The target is an HTH asnC-type domain-containing protein from the TACK group.

Target sequence: MRYDLAIMLQDELNLQLLSKLCSGEGLSINLSYLSRKLRRHRNTIRERVRELIKYKVIDRPVYPFLALFKQRPLLIAVYADLPDNEKVTTWLKEDANIFAAFRIREGEYNMMLFELHESLQTYHTWRETIVKVGKIPGRSQRIPSMAVYLSNLLIEKYEPNAPIELIKRNYQEKKVTKLNGCPLDDLSLSILGHLTNGEGISVNENILAKDLGVHRRTVNDRIKKMCDTEIIWKPLCRFPSFFVPPNFILVFSLVEIRKHYEEFLKDVSSDPHVSLAYRISEGRYNLLLFEAHLSLEDYLRWESFYNSKYPECFGSIKNTYLSPNLTISIDQQKVSLGVISERLSATRESGLECDTVASKTYLQKRKRSRRQR

Starting minibinder: MKTLTLEEAVALVREFRAMQVDSGEDPDDPELILEIGDDVYFGYELEGSDEEFQAEVARLIREL

Predicted complex (target, then binder):
Amino acid sequence: MRYDLAIMLQDELNLQLLSKLCSGEGLSINLSYLSRKLRRHRNTIRERVRELIKYKVIDRPVYPFLALFKQRPLLIAVYADLPDNEKVTTWLKEDANIFAAFRIREGEYNMMLFELHESLQTYHTWRETIVKVGKIPGRSQRIPSMAVYLSNLLIEKYEPNAPIELIKRNYQEKKVTKLNGCPLDDLSLSILGHLTNGEGISVNENILAKDLGVHRRTVNDRIKKMCDTEIIWKPLCRFPSFFVPPNFILVFSLVEIRKHYEEFLKDVSSDPHVSLAYRISEGRYNLLLFEAHLSLEDYLRWESFYNSKYPECFGSIKNTYLSPNLTISIDQQKVSLGVISERLSATRESGLECDTVASKTYLQKRKRSRRQR
Amino acid sequence: MKTLTLEEAVALVREFRAMQVDSGEDPDDPELILEIGDDVYFGYELEGSDEEFQAEVARLIREL
């Protein structure tokens, strides 16, 4: 039986720790692990990782807040016509429900928003509030393109590192020799593969224990329990723009699969273009895809390939082509941290006790971890 | 992720180094100082130049 999620998210210490882990505080790169795995000197690994982060090829490590999807299970994708000014940009960066925003040109719409809400009622209340109180124009021009309740039973693929294989293929074909100006080689590609898959990332438990006023063992035990109960996923480095590496585009697809549904889904499970696949029921569309492609032409070749492999597979398709260079810069963890903050405030108001272990013993476990590199 | 100025980041390295005494580690071990520098570098955003931060870590080692 899984641990009670509600009880764990009512504990002040868990919430404080969760806030730090999901923001990336106290996370580091396990250089000894990568050095052994890749058979290269630790200093060489260090400098390559620093370059990849400096050039924004990947972000610094974070723990994804996996329980977010139970806290806000409604995904809404919205076409909007919003003024391009600082008030709107600030709202997009700060609103607790908006996790991604892309500049687009789709008929009369200039923005694609991805939002997480608790329910349709919460969404409607929030929408009325931002129009009337926030005075954000364009409410009448915001049209949901889909609304999907996220469920593990409907997820066919969740693989944020899937595009690593695309980068490798295009590197071998000399179509991609750098990402965001960072030159690529075999070592940097191997490092990307590990870090985006959650390998070679460590927790500095001493920093976290000091900040929280607890023993290092308490930090370790709480992290383990949160992982075991699927509150957090594995720590990893993400691409900065919504699972899509620099120099690629994101194709957001609503797809009607008419024939070969299960055969196509089996191929999708191993297809490096697809980072997210989700069964939906949205009018005629029965599948949602988030895809990375080097170009529109590469997407069209991908679509043509499957039409040839599975004749009459695709019915209607509604694509939105999103560029990571046209993303409004939103912290990918903003919505998660907002939920954690709301829970923390609620816990403090109810007077729930925070378990505190008085003593701080901090570098011992980290030193043994580092020496095992 | 918390953003640090260069001065804040260097101060954090000095603080973590000082904690080595409490744990029985050698705070004057250059390799441990480099590892602490990496923990700060990877765990935070820095406002300044990465090269300036690394130079400060190297200076701390030279002050041994």

All structures and binding outcomes here are computed, and none has been checked by experiment.

The first mutant combines D38->E and F42->Y in binder helix 2. D38 rests on target L31 and forms salt bridges with R46 and R50, while F42 lies against target I29, V49, R50 and I53. Judged against the starting design, its predicted hold on the target is looser. It has no reliable placement, so neither substitution can be singled out, and the start remains the current lead.

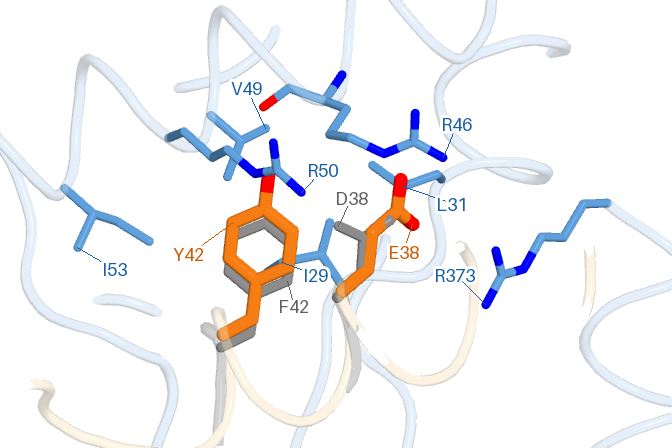
D38->E and F42->Y laid onto the earlier pose near target I29, L31, R46 and R50, with old side chains gray, new ones orange and target residues blue. In every panel, a dashed line is a polar contact in that particular model; the text counts only contacts that most of the models share.

Next come E35->Q, F42->Y and G43->N, all in helix 2. E35 pairs with target R42, F42 occupies the patch around target I29, and G43 grazes target residues 24 to 27. The prediction is an affinity gain, and all three enter the current lead. The binder shifts: Q35 hydrogen-bonds to target S28, Y42 lies on target S28 and I29 with a backbone hydrogen bond to R60, and N43 bonds to the backbone of target G26 and L27 while touching I207. Neutral polar groups plausibly suit this exposed backbone, though the credit cannot be divided.

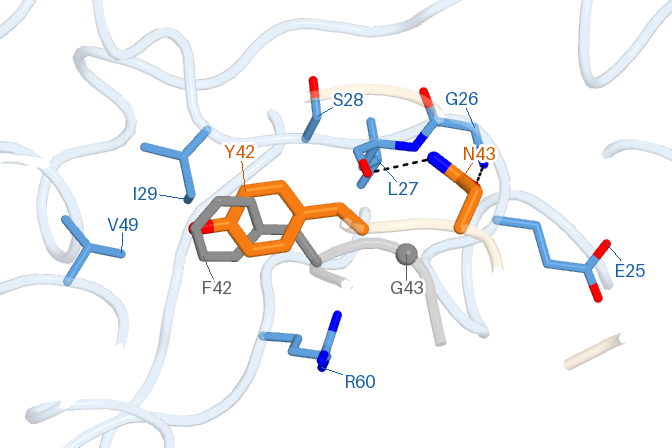
F42->Y and G43->N beside target G26, L27, S28, I29 and R60.

E15->M, Y42->F and E51->K are tried together. E15, in helix 1, forms a salt bridge with target K210, Y42 touches target S28, I29 and R60, and E51, in helix 3, has no stable partner. The modelled effect on binding is strongly unfavorable, with no dependable pose. Losing the salt bridge, losing the hydroxyl or adding positive charge near a basic surface could each contribute.

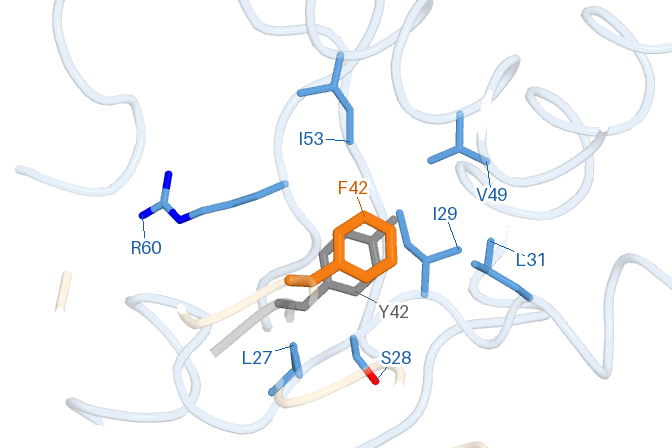
Y42->F among target S28, I29, I53 and R60.

M1->Y and E51->Q alter the binder's N-terminus, which only brushes target R60, and a helix 3 residue with no lasting contact. With both applied, predicted binding is greatly reduced and the placement becomes uncertain. The old contacts do not explain so large a change.

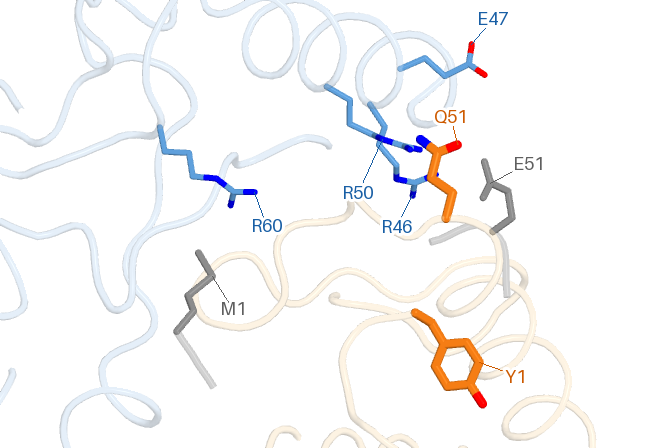
M1->Y and E51->Q laid onto the earlier pose near target E47, R50 and R60.

S23->D and D39->T replace a helix 1 serine that hydrogen-bonds to target R216 and a helix 2 aspartate that bonds to target S28 and N204. Computed affinity worsens sharply, and no convincing complex emerges. Short, branched threonine may be unable to bridge both of the aspartate's partners, but S23->D could also be responsible.

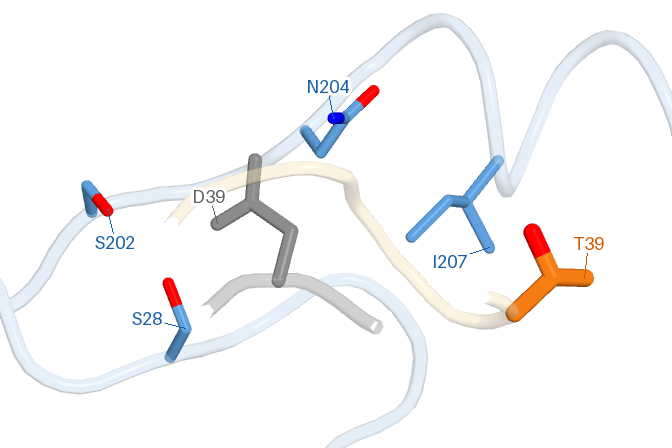
D39->T laid onto the earlier pose near target S28 and N204.

The next mutant carries M1->W, Q20->Y and D39->A. M1 skims target R60, Q20 in helix 1 skims target N206, and D39 links target S28 and N204. Per the model, the set probably impairs recognition. W1 finds no steady partner, while Y20 bonds to target N206 and leans on R216. A39 still touches target N204 but loses both hydrogen bonds, and Q35 loses its bond to target S28. These losses may outweigh what the tyrosine adds.

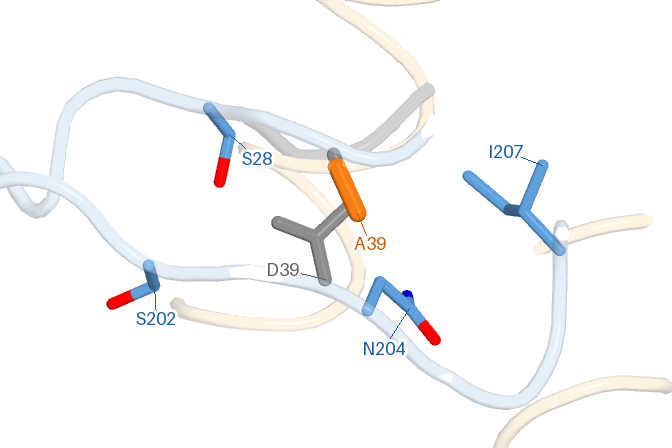
D39->A beside target S28 and N204.

D38->E returns, this time with A58->E in helix 3. In the current lead, D38 touches target L31 and pairs with target R42, and A58 has no regular contact. The predicted hold on the target is firmer, so both are carried forward. E38 lies along target L31 and R46 and pairs with R50, whereas E58 only grazes target N43. Binder E31 regains a salt bridge with target R42, and Q35 adds bonds to the backbone of target I29 and L31. The longer acid may seat helix 2 better, although it is not tested alone. D38->E also appeared in the first, weaker mutant, so the accompanying residues seem to matter.

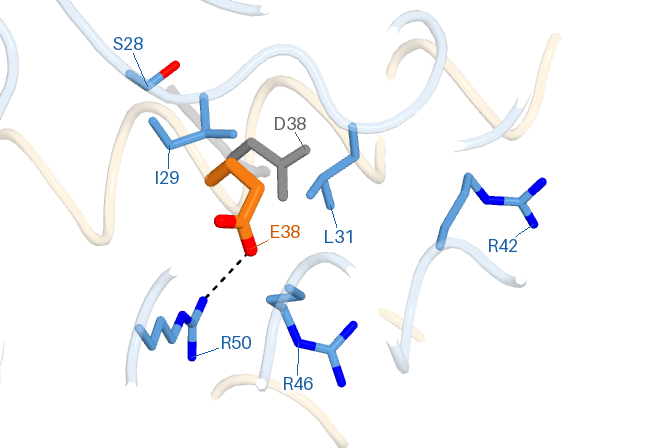
D38->E among target L31, R42, R46 and R50.

E38->Q and Y44->R change the acid paired with target R50 and a loop tyrosine just reaching target I207. The prediction is a large affinity loss, without a trustworthy pose. Both make the binder more positive, which probably suits this arginine-rich surface poorly.

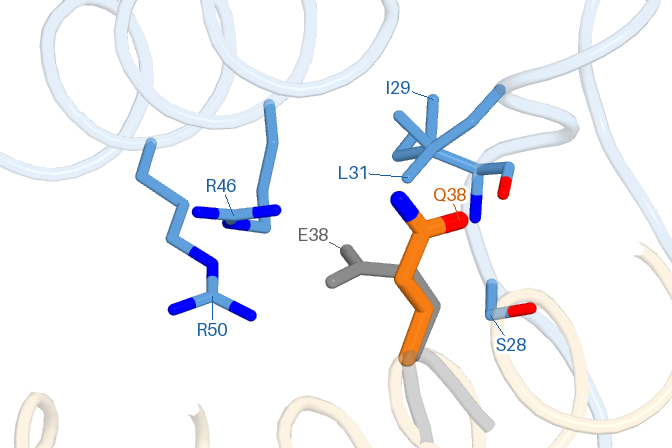
E38->Q laid onto the earlier pose near target L31, R46 and R50.

Y42->L is made alone. The tyrosine now lies against target S28, I29, I53 and R60, and keeps its backbone hydrogen bond with R60. The computed effect is very unfavorable for binding, and the binder has no settled position. Leucine is hydrophobic too, so the site likely needs the reach or flat face of a ring, perhaps along with the hydroxyl.

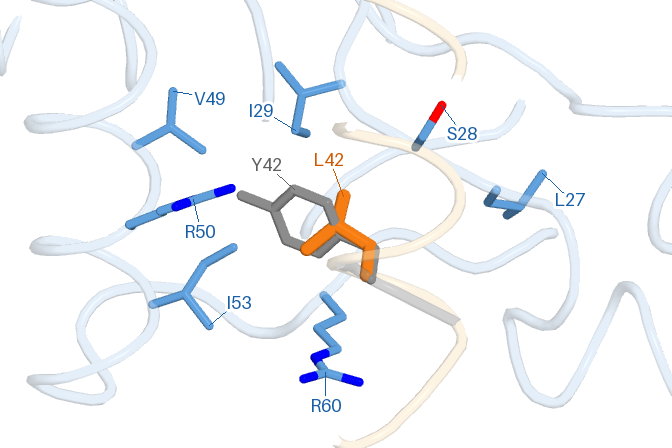
Y42->L among target S28, I29, I53 and R60.

E38->D, N43->L and Q54->D follow. E38 pairs with target R50, N43 bonds to the backbone of target G26 and L27, and Q54 in helix 3 touches target R46 and bonds to R50. Binding is predicted to fall steeply, with no credible placement. Earlier leads accommodated D38, which casts some suspicion on the other two: leucine cannot make the asparagine's side-chain bonds, and aspartate is shorter than glutamine.

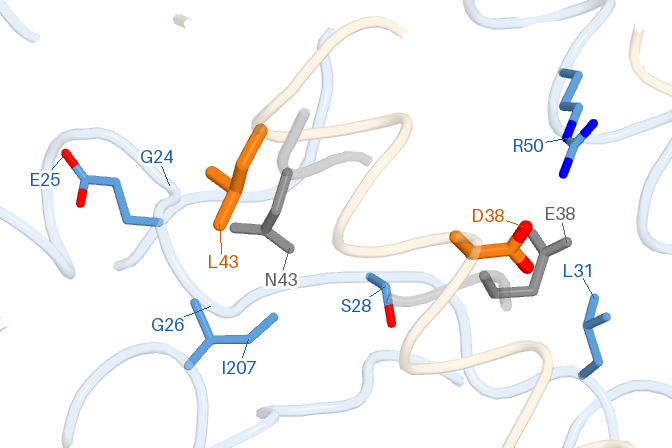
E38->D and N43->L laid onto the earlier pose near target G26, L31, R50 and I207.

E31->Q and Q54->L affect a helix 2 glutamate that bonds to target S32 and pairs with target R42, and the glutamine bonded to target R50. Modelled affinity is much worse, and the pose is unresolved. Each substitution removes a charged or polar partner for a target arginine, so either could account for it.

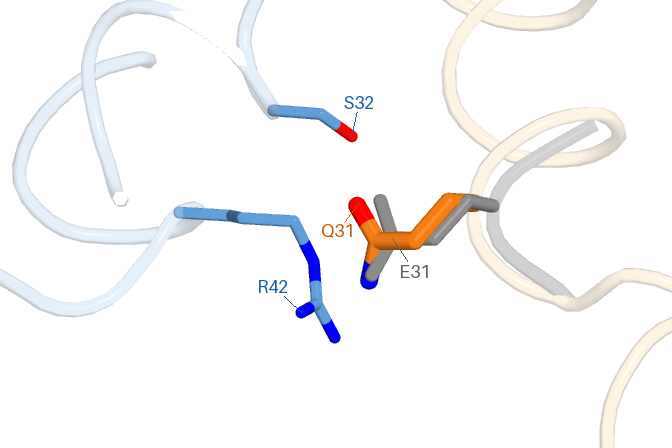
E31->Q laid onto the earlier pose near target S32 and R42.

Q20->S shortens a helix 1 side chain that now hydrogen-bonds to target N204. Per the model, this probably leaves recognition intact, and the current lead keeps Q20. The serine only brushes target N206, suggesting that the glutamine's bond is dispensable.

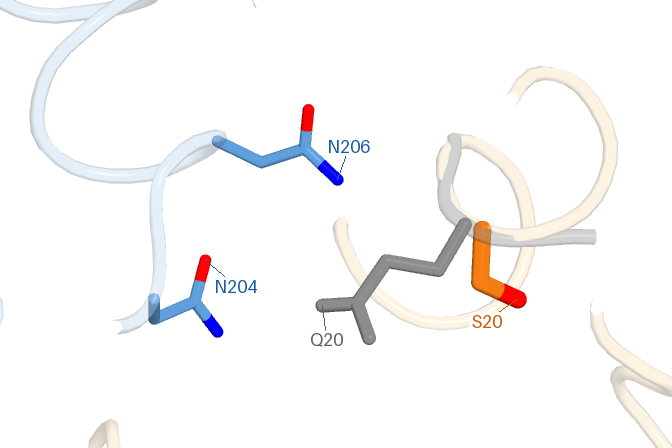
Q20->S near target N204 and N206.

V10->L and Q35->N pair a helix 1 position with no steady target contact and the glutamine bonded to target S28 and the backbone of I29 and L31. The predicted hold is looser than the current lead's. L10 also stays clear of the target, and N35 merely grazes target N30 and S32. An amide one carbon shorter probably cannot reach the old partners, though an indirect effect of L10 is possible.

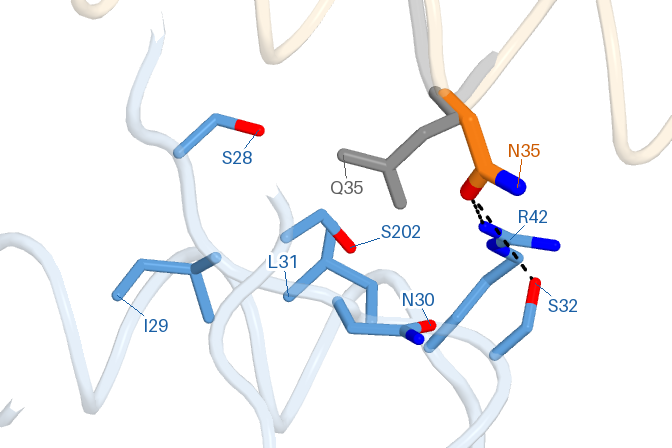
Q35->N near target S28, I29, N30, L31 and S32.

Y42->N puts a small amide in place of the ring spanning target S28, I29, I53 and R60. The model points to a major affinity loss. Of those contacts, N42 retains only target S28. Together with the leucine result, this suggests that neither polarity nor hydrophobicity alone replaces the large aromatic side chain.

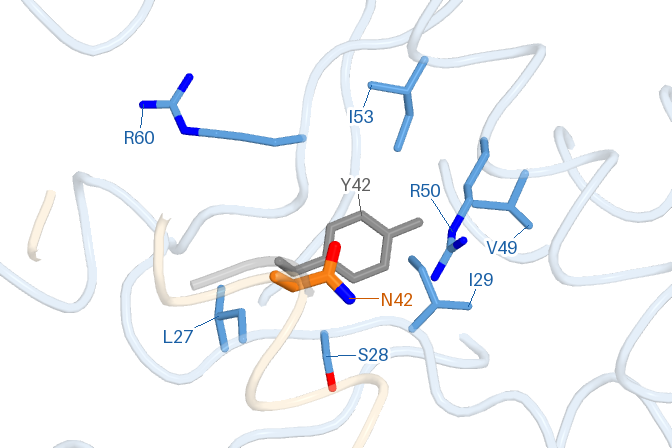
Y42->N among target S28, I29, I53 and R60.

S23->Q lengthens a helix 1 residue that by now only skims target R216. The predicted effect is favorable for binding, and Q23 joins the current lead. It hydrogen-bonds to both target N206 and R216, probably because its extra length brings a donor and an acceptor within reach of them.

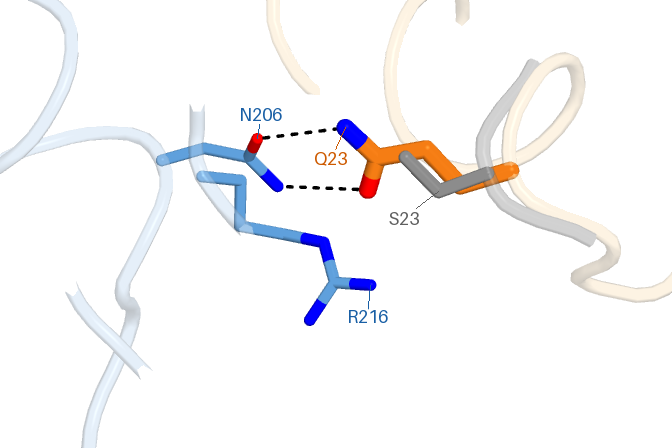
S23->Q beside target N206 and R216.

Q23->E and Y41->K replace that glutamine, with its bonds to target N206 and R216, and a helix 2 tyrosine resting on target R50. With both applied, computed binding is much reduced. E23 forms a salt bridge with target R216 but loses the bond to N206, and K41 places a positive charge near target R46. Binder E38 switches from target R50 to R46, while L34 and Y42 lose contact with target L31 and I53, respectively. Repulsion at K41 may unsettle helix 2, but the two substitutions are not separated.

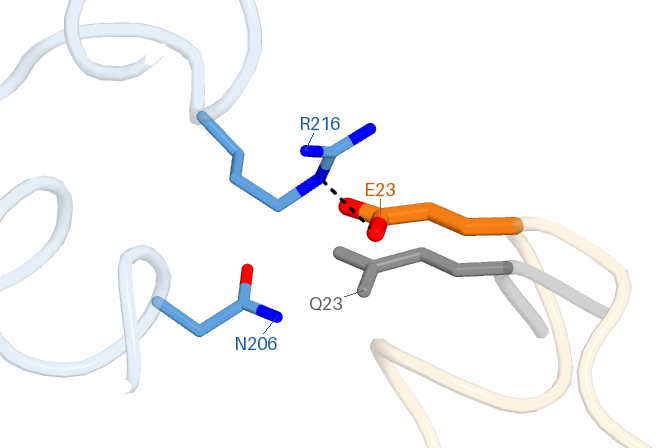
Q23->E beside target N206 and R216.

The best design overall carries S23->Q, E35->Q, D38->E, F42->Y, G43->N and A58->E. It is predicted to bind far better than the start, with a confidently modelled interface.

Final sequence: MKTLTLEEAVALVREFRAMQVDQGEDPDDPELILQIGEDVYYNYELEGSDEEFQAEVERLIREL

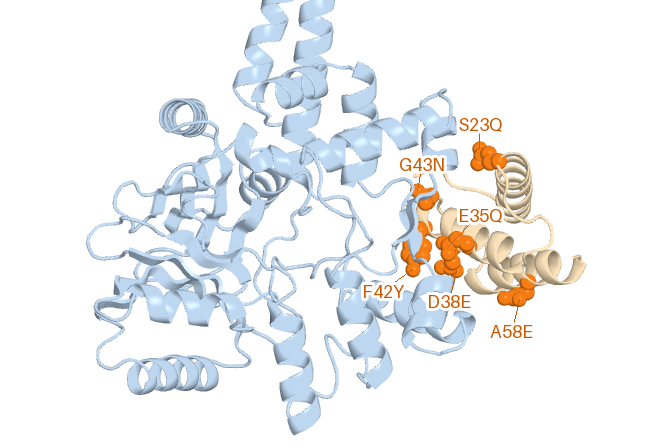
The final complex, with the target pale blue, the binder pale orange and side chains that differ from the start as orange spheres.

The predictions favor an interface carried by binder helix 2. The clearest preference is at position 42, where tyrosine covers target I29 and I53 and both leucine and asparagine fare much worse. Around it, the preferred designs use Q35, D39 and N43 to hydrogen-bond with the target stretch from G26 to L31 and with N204. The target's arginines are met by acids at 31 and 38, a tyrosine at 41 and a glutamine at 54, although this evidence comes from combined substitutions. In helix 1, glutamine is favored over serine at 23, E15 pairs with target K210, F16 rests on target I207, and position 20 tolerates serine. The predictions argue against shortening the side chains at 35 and 42, removing hydrogen-bonding groups at 39 and 43, and neutralizing acids or adding positive charge opposite target R42, R46 and R50.